# Designing an antibody against a DUF465 domain-containing protein

A valine near the end of a helix marks this site on a DUF465 domain-containing protein from Bacillota. Arginines lie just before it, and a short loop beyond it leads into the acidic start of another helix. The binder is an antibody Fv, numbered sequentially along each chain shown. Every structure and binding effect described here is computed, not measured.

Target sequence: MDNQLYNQIKAVHEQYIKEQNRLEDEIDRLRREIVCLDNEDEIEALNKLVRIDDIKRKMVVEFIHSLDKIVEQ

Starting design: VH: QVQLQQSGPRLVRPSQTLSLTCAISGDSVSNGEYLWSWIRQSPSRGLEWLGRTAYFSTWVNEYAVSVKSRITVNPDTSRNQFTLQLNSVTPEDTALYYCARSNIETAPSAFDYWGQGTLVTVSS VL: QSALTQPASVSGSPGQSITISCTGTSSDLGEKSVVTWYQQHPDKAPKVLLYYVSKRPSGVSSRFSGSKSGNTASLTISGLQAEDQADYHCSSVASSNLLVFGGGTKLTVL

Co-folded model of the target and the binder:
């Protein structure tokens, strides 16, 4: 009972950690592209994608923190 | 409030290495939003961008072609600073040296915070 | 010497408008190039006035405006004031992805 629920929570927690890592890698990849660009339109287009990914990353971090609190109880 | 505080020797002999340090307060040198650059200024050459470092999962450096064979920019996360090394200096490297920051989200090529400047003289 | 050409000096009287030019080759300052303008008072570091040709950072007066046509960027200062007496620098990202500067312009307020 408690062990089965605990293992399900740990599996979801692991999925969110993978998603956090994916978003961080994507942000870093986009920033590497931005610093090679010389015009505003291309830079702003990629910076919009970074802002979207950063919002998603912050939400994922909050979900991970909530799961951490549940597991520590 | 971000501040950039420079330090280093003001007199360097020809053929030696010029080394300057830029200490950062108010943000982290490893924050991937920012580029950390060295820029110098002389009466004959005006402003000249030398190079930069940034953290994108690993440290990524870019150097101006004119100094690429002699320059290294090194970040130090434990001291929250970055250094300039310019090897084999000549009197033509005499200049006022600045460290500066740019924000990738605002404009990667616009420097919004600058150090106080260090006048380095290369002379025997 | 400098990749971008600026006039060495310009002057104007209080209340007038002045324009400082910044010209490069098509590879150094092209149609799509970003342009940054800096103001530098004596013994101080440069300060951003405009980025992306014409955008003002927070705290920069609307008296400063910028434009670009062909291979020339322009900084216009309207309502000239004594405190505007300074050096002005332009920069761009060249098509080789290198940051280049102009030689600087000394503005004298008469």

At the start, heavy-chain L35, F56 and I104 gather around target V35, while the light chain covers target C36 through E40. Salt bridges join heavy-chain E105 to target R51 and light-chain K55 to target E40. Each mutant is made from, and compared with, the working design, meaning the best one so far.

## 1. Light-chain Y52->N

What happens when this CDR-L2 tyrosine becomes asparagine?

The replacement is predicted to be deleterious. The tyrosine lies against target E40, which the smaller asparagine hardly reaches. Packing also disappears between heavy-chain P108 and target I43, and between light-chain V34 and target N39, suggesting that the ring helps seat this whole region.

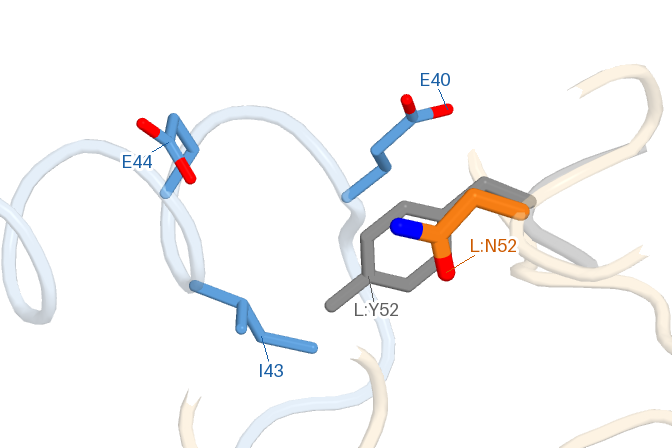
Light-chain Y52->N, with the old side chain gray, the new one orange and target E40, I43 and E44 blue. The close-ups each come from a single predicted structure, whose polar contacts are dashed; the discussion ignores those that don't recur across predictions.

## 2. Heavy-chain P108->Y + light-chain K55->N

How does tyrosine in CDR-H3 fare alongside asparagine in CDR-L2?

This pair is predicted to be strongly deleterious. The proline rests on target I43 and the lysine pairs with target E40, but the mutant cannot be placed reliably on the target. Crowding by the tyrosine, loss of the positive charge, or both could be responsible.

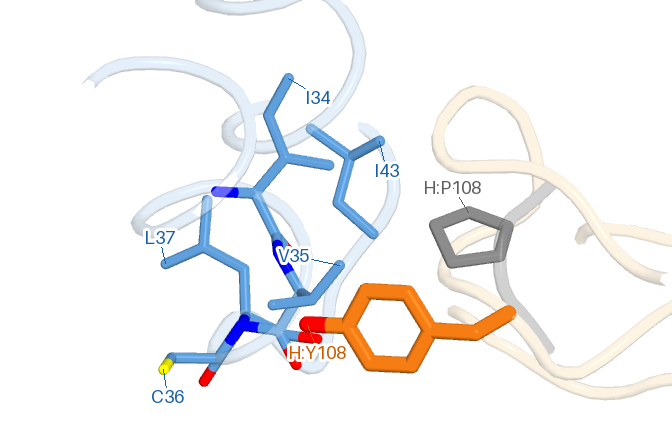
Heavy-chain P108->Y, overlaid on the working design's pose, with target V35, L37 and I43.

## 3. Heavy-chain V60->L

What does a longer hydrophobic side chain do at this CDR-H2 position?

Leucine is predicted to be deleterious. Valine only grazes target R32, and leucine only grazes target V35, so the extra carbon adds no firm packing. Heavy-chain E105 also loses its backbone hydrogen bond to target N47, which the local contacts do not explain.

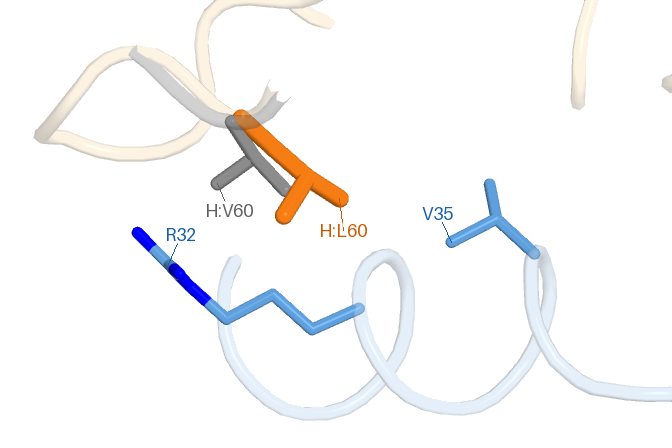
Heavy-chain V60->L beside target R32 and V35.

## 4. Light-chain V93->L

How does the same exchange play out in CDR-L3?

Here the prediction is strongly deleterious. Valine sits against D38 in the target's loop, whereas the leucine mutant has no dependable bound arrangement. The space may fit only a compact side chain.

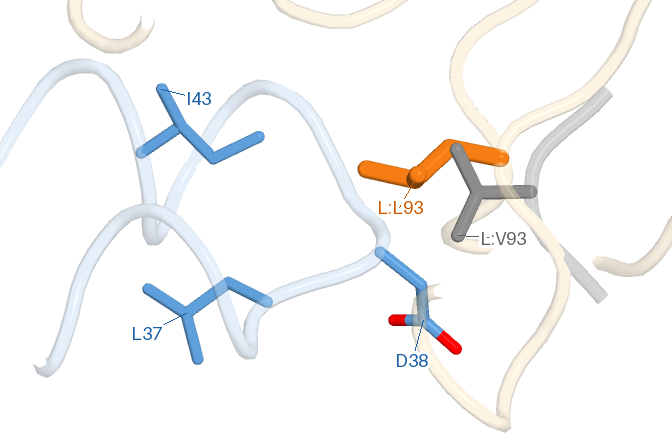
Light-chain V93->L, overlaid on the working design's pose, with target L37, D38 and I43.

## 5. Heavy-chain E105->D + light-chain S95->G

What follows from trimming one residue in CDR-H3 and another in CDR-L3?

The mutant is predicted to be deleterious. Glutamate packs and pairs with target R51 while its backbone bonds to target N47; the shorter aspartate pairs with target R31 instead. Glycine, like serine, only brushes target D38.

New salt bridges join light-chain K32 and K55 to target D41 and E44, respectively, but heavy-chain F56 slips off target D28 and light-chain V34 off target N39. The new charge pairs apparently cannot offset the losses.

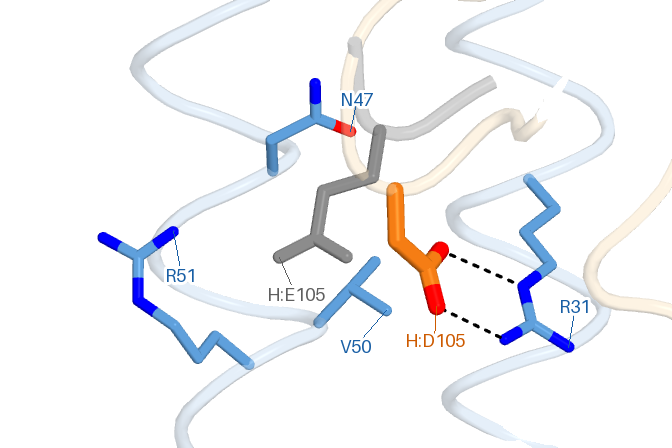
Heavy-chain E105->D among target R31, N47 and R51.

## 6. Heavy-chain L35->Y + light-chain Y52->R

What if CDR-H1 gains a tyrosine while CDR-L2 trades one for arginine?

The predicted effect is strongly deleterious. The original residues cover target V35 and E40, respectively, and no trustworthy complex emerges for the mutant. Arginine could in principle pair with that glutamate, but losing the flat ring, or adding bulk beside the valine, may matter more.

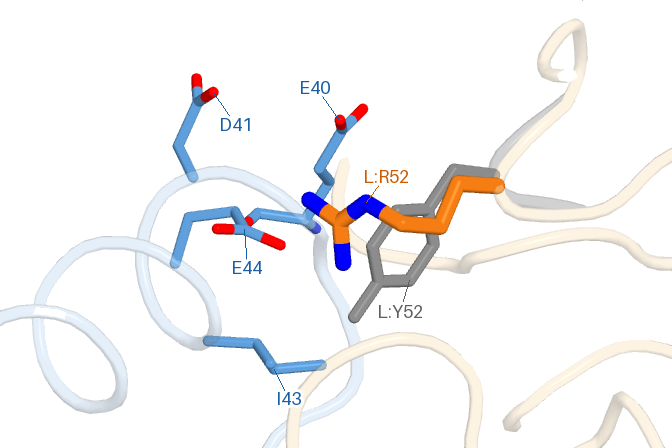
Light-chain Y52->R, overlaid on the working design's pose, with target E40, D41, I43 and E44.

## 7. Heavy-chain I104->F + light-chain K32->H

How do aromatic rings fare at these CDR-H3 and CDR-L1 positions?

Together they are predicted to be deleterious. Phenylalanine keeps isoleucine's contacts with target R31, I34, V35 and N47. Histidine stays against target N39 and adds hydrogen bonds to target E40 and D41. However, heavy-chain L35 leaves target V35, and heavy-chain E105 loses its bond to target N47 and its packing against target R51. One possibility is that the larger phenylalanine displaces its neighbours.

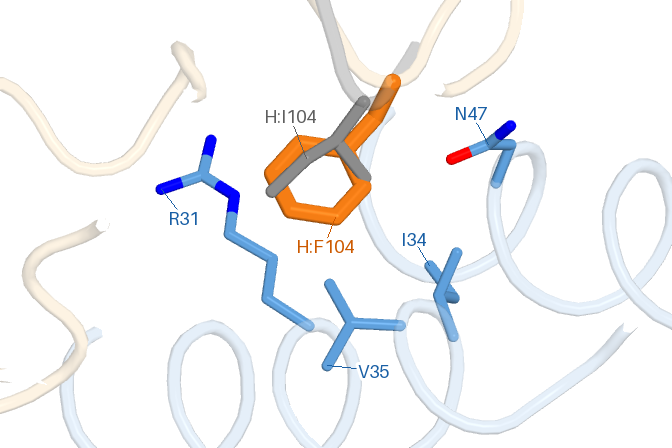
Heavy-chain I104->F with target R31, I34, V35 and N47.

## 8. Light-chain V34->I + light-chain S95->F

What comes of enlarging side chains in both CDR-L1 and CDR-L3?

This combination is predicted to be strongly deleterious. Valine shares a backbone hydrogen bond with target D38 and lies against target N39 and E40, while serine sits at the fringe of that aspartate. The mutant's placement is too uncertain to assign contacts. Crowding against the target's loop is plausible, from either replacement.

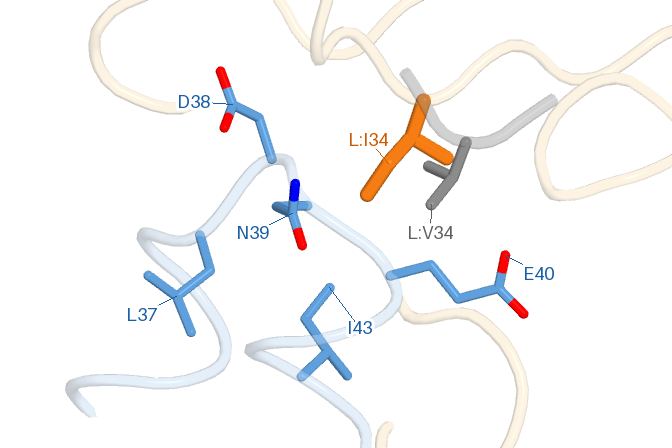
Light-chain V34->I beside target D38, N39 and E40.

## 9. Heavy-chain E105->T + light-chain K32->N

What happens when charges in CDR-H3 and CDR-L1 give way to small polar groups?

The result is predicted to be strongly deleterious, with no convincing model of the complex. Threonine cannot reproduce glutamate's salt bridge to target R51, and asparagine may not match lysine's packing against target N39. Together with mutant 5, this suggests that glutamate's length and charge both matter, although neither mutant isolates it.

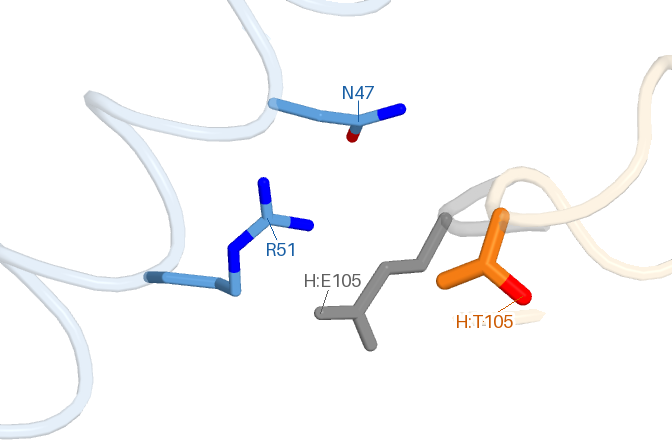
Heavy-chain E105->T, overlaid on the working design's pose, with target N47 and R51.

## 10. Heavy-chain V60->E

What does a negative charge do at this CDR-H2 position?

Glutamate is predicted to be beneficial, and it enters the working design. Where valine scarcely meets target R32, glutamate lies along it and forms a salt bridge. Light-chain Y52 also gains packing against target E44. Given leucine's result here, complementary charge is a likelier explanation than added size alone.

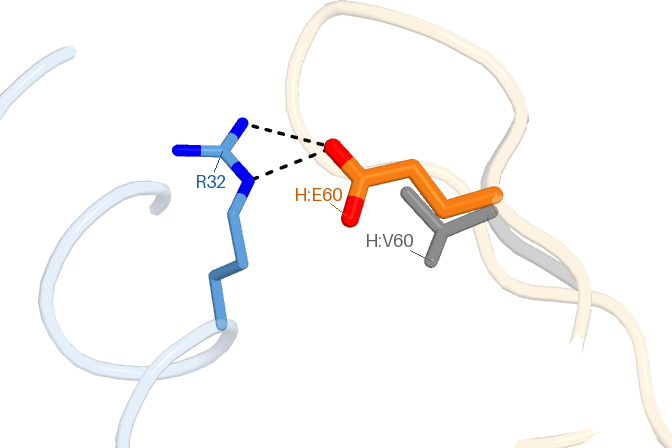
Heavy-chain V60->E beside target R32.

## 11. Heavy-chain G32->D + heavy-chain E33->V

What is the effect of moving an acidic group one position along CDR-H1?

The move is predicted to be deleterious. Both original residues only skim target R31, as does the new valine. Aspartate packs and pairs with that arginine but also approaches target D28, a like charge. Heavy-chain S57 loses its backbone bond to target D28, and heavy-chain E105 loses its links to target N47 and R51. Repulsion and these losses probably outweigh the new salt bridge.

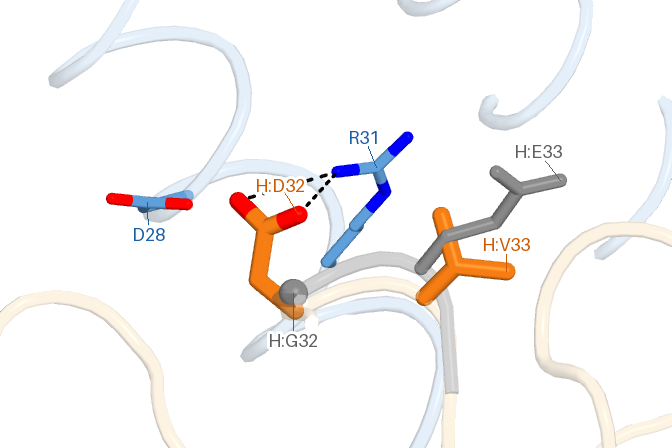
Heavy-chain G32->D + heavy-chain E33->V with target D28 and R31.

## 12. Heavy-chain S109->H + light-chain S33->T

How do larger polar residues compare with these serines in CDR-H3 and CDR-L1?

The pair is predicted to be beneficial, and both replacements carry forward. Histidine hydrogen-bonds to the backbone of target L37, where serine has no lasting contact. Threonine bonds to the backbone of target E40, whereas its predecessor only brushes target D38.

Nearby, light-chain K32 shifts from target N39 to pack and pair with target D38, while light-chain V34 gives up its backbone bond to that aspartate and its packing against target E40. The rearranged hold on the loop seems a favorable trade.

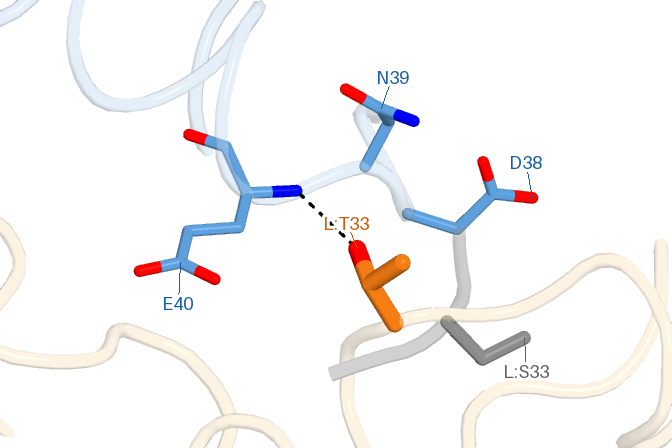
Light-chain S33->T with target D38, N39 and E40.

## 13. Heavy-chain H109->I

What if that CDR-H3 histidine becomes isoleucine?

A strongly deleterious effect is predicted. The hydrogen bond to target L37 disappears, and isoleucine finds no stable contact in its place. Heavy-chain E105 gains packing against target N47, but light-chain V34 leaves target N39. Since serine also fails to engage, the position appears to need both reach and a polar group.

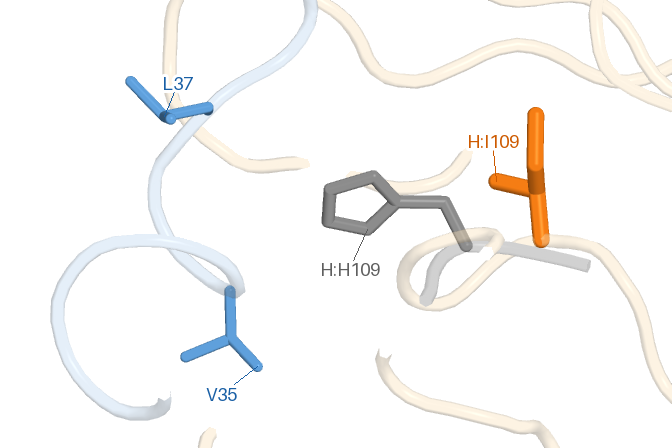
Heavy-chain H109->I near target V35 and L37.

## 14. Heavy-chain S57->V + light-chain N97->D

How does valine in CDR-H2 combine with aspartate in CDR-L3?

These replacements are predicted to be strongly deleterious. Serine hydrogen-bonds to target D28 through both backbone and side chain, whereas valine merely sets a nonpolar surface against that charge. Aspartate largely loses asparagine's contact with target C36. Either change could account for the result.

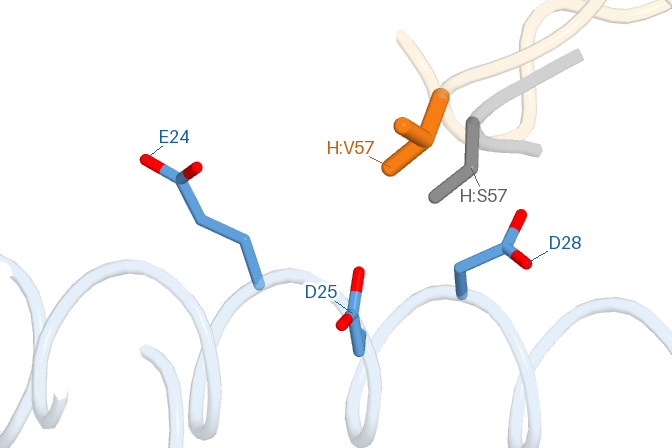
Heavy-chain S57->V with target E24, D25 and D28.

## 15. Heavy-chain T106->I

What does a more hydrophobic residue do at this point in CDR-H3?

It is predicted to be roughly neutral, so the working design keeps threonine. Neither side chain engages the target consistently, which probably explains why the exchange matters so little.

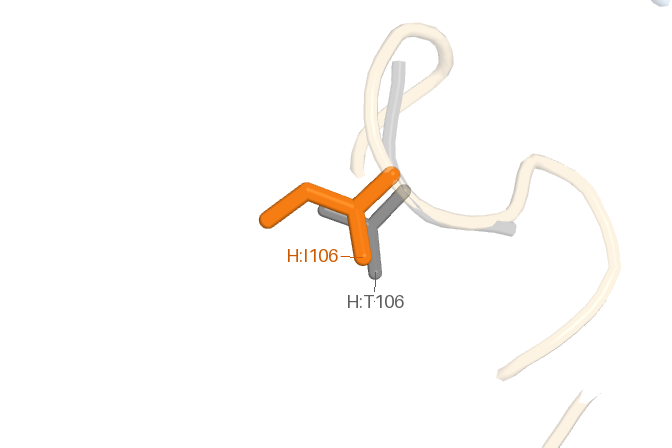
Heavy-chain T106->I, with no target residue close enough to draw.

## 16. Heavy-chain S57->G + light-chain A94->D

What happens with glycine in CDR-H2 and aspartate at this CDR-L3 position?

The mutant is predicted to be beneficial and becomes the working design. Glycine gives up serine's side-chain bond to target D28 but, unlike valine, keeps the backbone one, which may be the more important. Neither alanine nor aspartate holds a target contact. Light-chain N97 gains a bond to the backbone of target C36, while light-chain V34 leaves target N39. An indirect adjustment of the loops is plausible, but neither replacement can be credited alone.

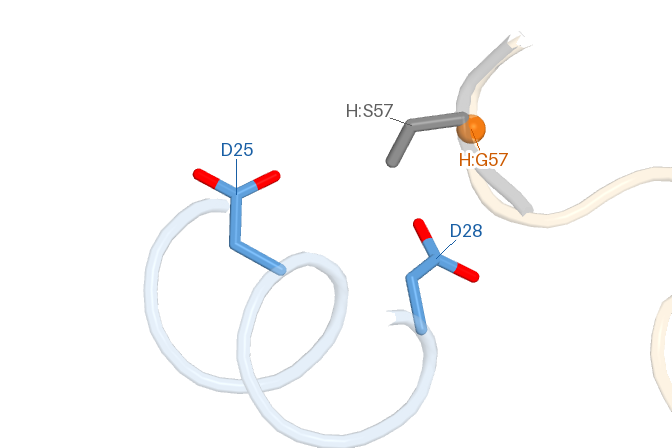
Heavy-chain S57->G beside target D25 and D28.

## 17. Heavy-chain R52->M

How does methionine compare with this CDR-H2 arginine?

Methionine is predicted to be deleterious and is not kept. Arginine by now only grazes target V35, and methionine makes no lasting contact. Heavy-chain G32 and light-chain N97 gain hydrogen bonds to target R31 and V35, respectively, while light-chain T33 loses a backbone bond with target D38. These mixed changes do not clearly explain the outcome.

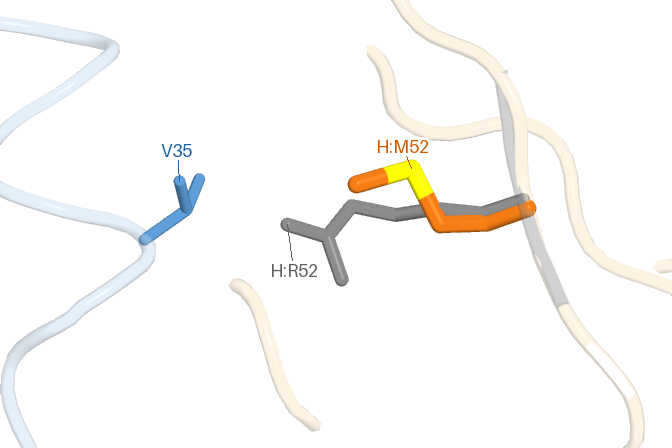
Heavy-chain R52->M near target V35.

## What this target wants from a binder

The best design overall is mutant 16, predicted to be far better than the start. It carries heavy-chain S57->G + V60->E + S109->H and light-chain S33->T + A94->D.

Final design: VH: QVQLQQSGPRLVRPSQTLSLTCAISGDSVSNGEYLWSWIRQSPSRGLEWLGRTAYFGTWENEYAVSVKSRITVNPDTSRNQFTLQLNSVTPEDTALYYCARSNIETAPHAFDYWGQGTLVTVSS VL: QSALTQPASVSGSPGQSITISCTGTSSDLGEKTVVTWYQQHPDKAPKVLLYYVSKRPSGVSSRFSGSKSGNTASLTISGLQAEDQADYHCSSVDSSNLLVFGGGTKLTVL

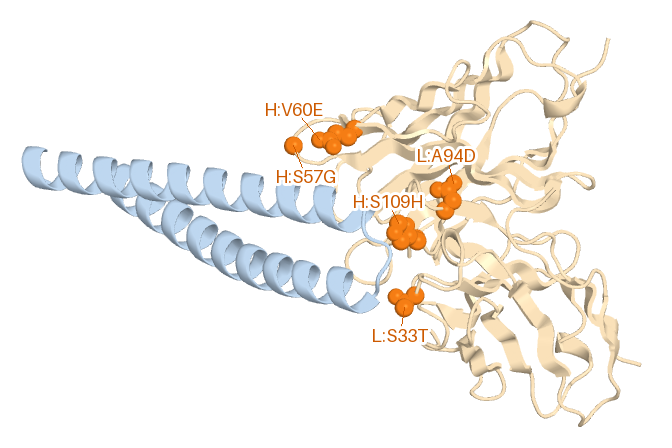
The whole final complex, with the target pale blue, the binder pale orange and side chains that differ from the start as orange spheres.

The predictions favor a hydrophobic cluster of heavy-chain L35, F56 and I104 around target V35, with heavy-chain P108 and the ring of light-chain Y52 against target I43. Around these, they favor long, complementary charges: heavy-chain E60 and E105 for target R32 and R51, and light-chain K32 and K55 for target D38 and E40.

Along the target's loop and its flanks, they favor polar side chains that reach the backbone: light-chain N97, heavy-chain H109 and light-chain T33 for target C36, L37 and E40, respectively. Compact residues suit the remaining contacts, with valines at light-chain 34 and 93 near target D38, and glycine at heavy-chain 57 offering its backbone to target D28.

The predictions disfavor extra hydrophobic bulk beside the target's loop, larger rings around target V35, an acid close to target D28, a shortened heavy-chain E105, and the tested departures from heavy-chain R52, heavy-chain H109 and light-chain Y52. Several of these lessons rest on paired replacements and are therefore less certain.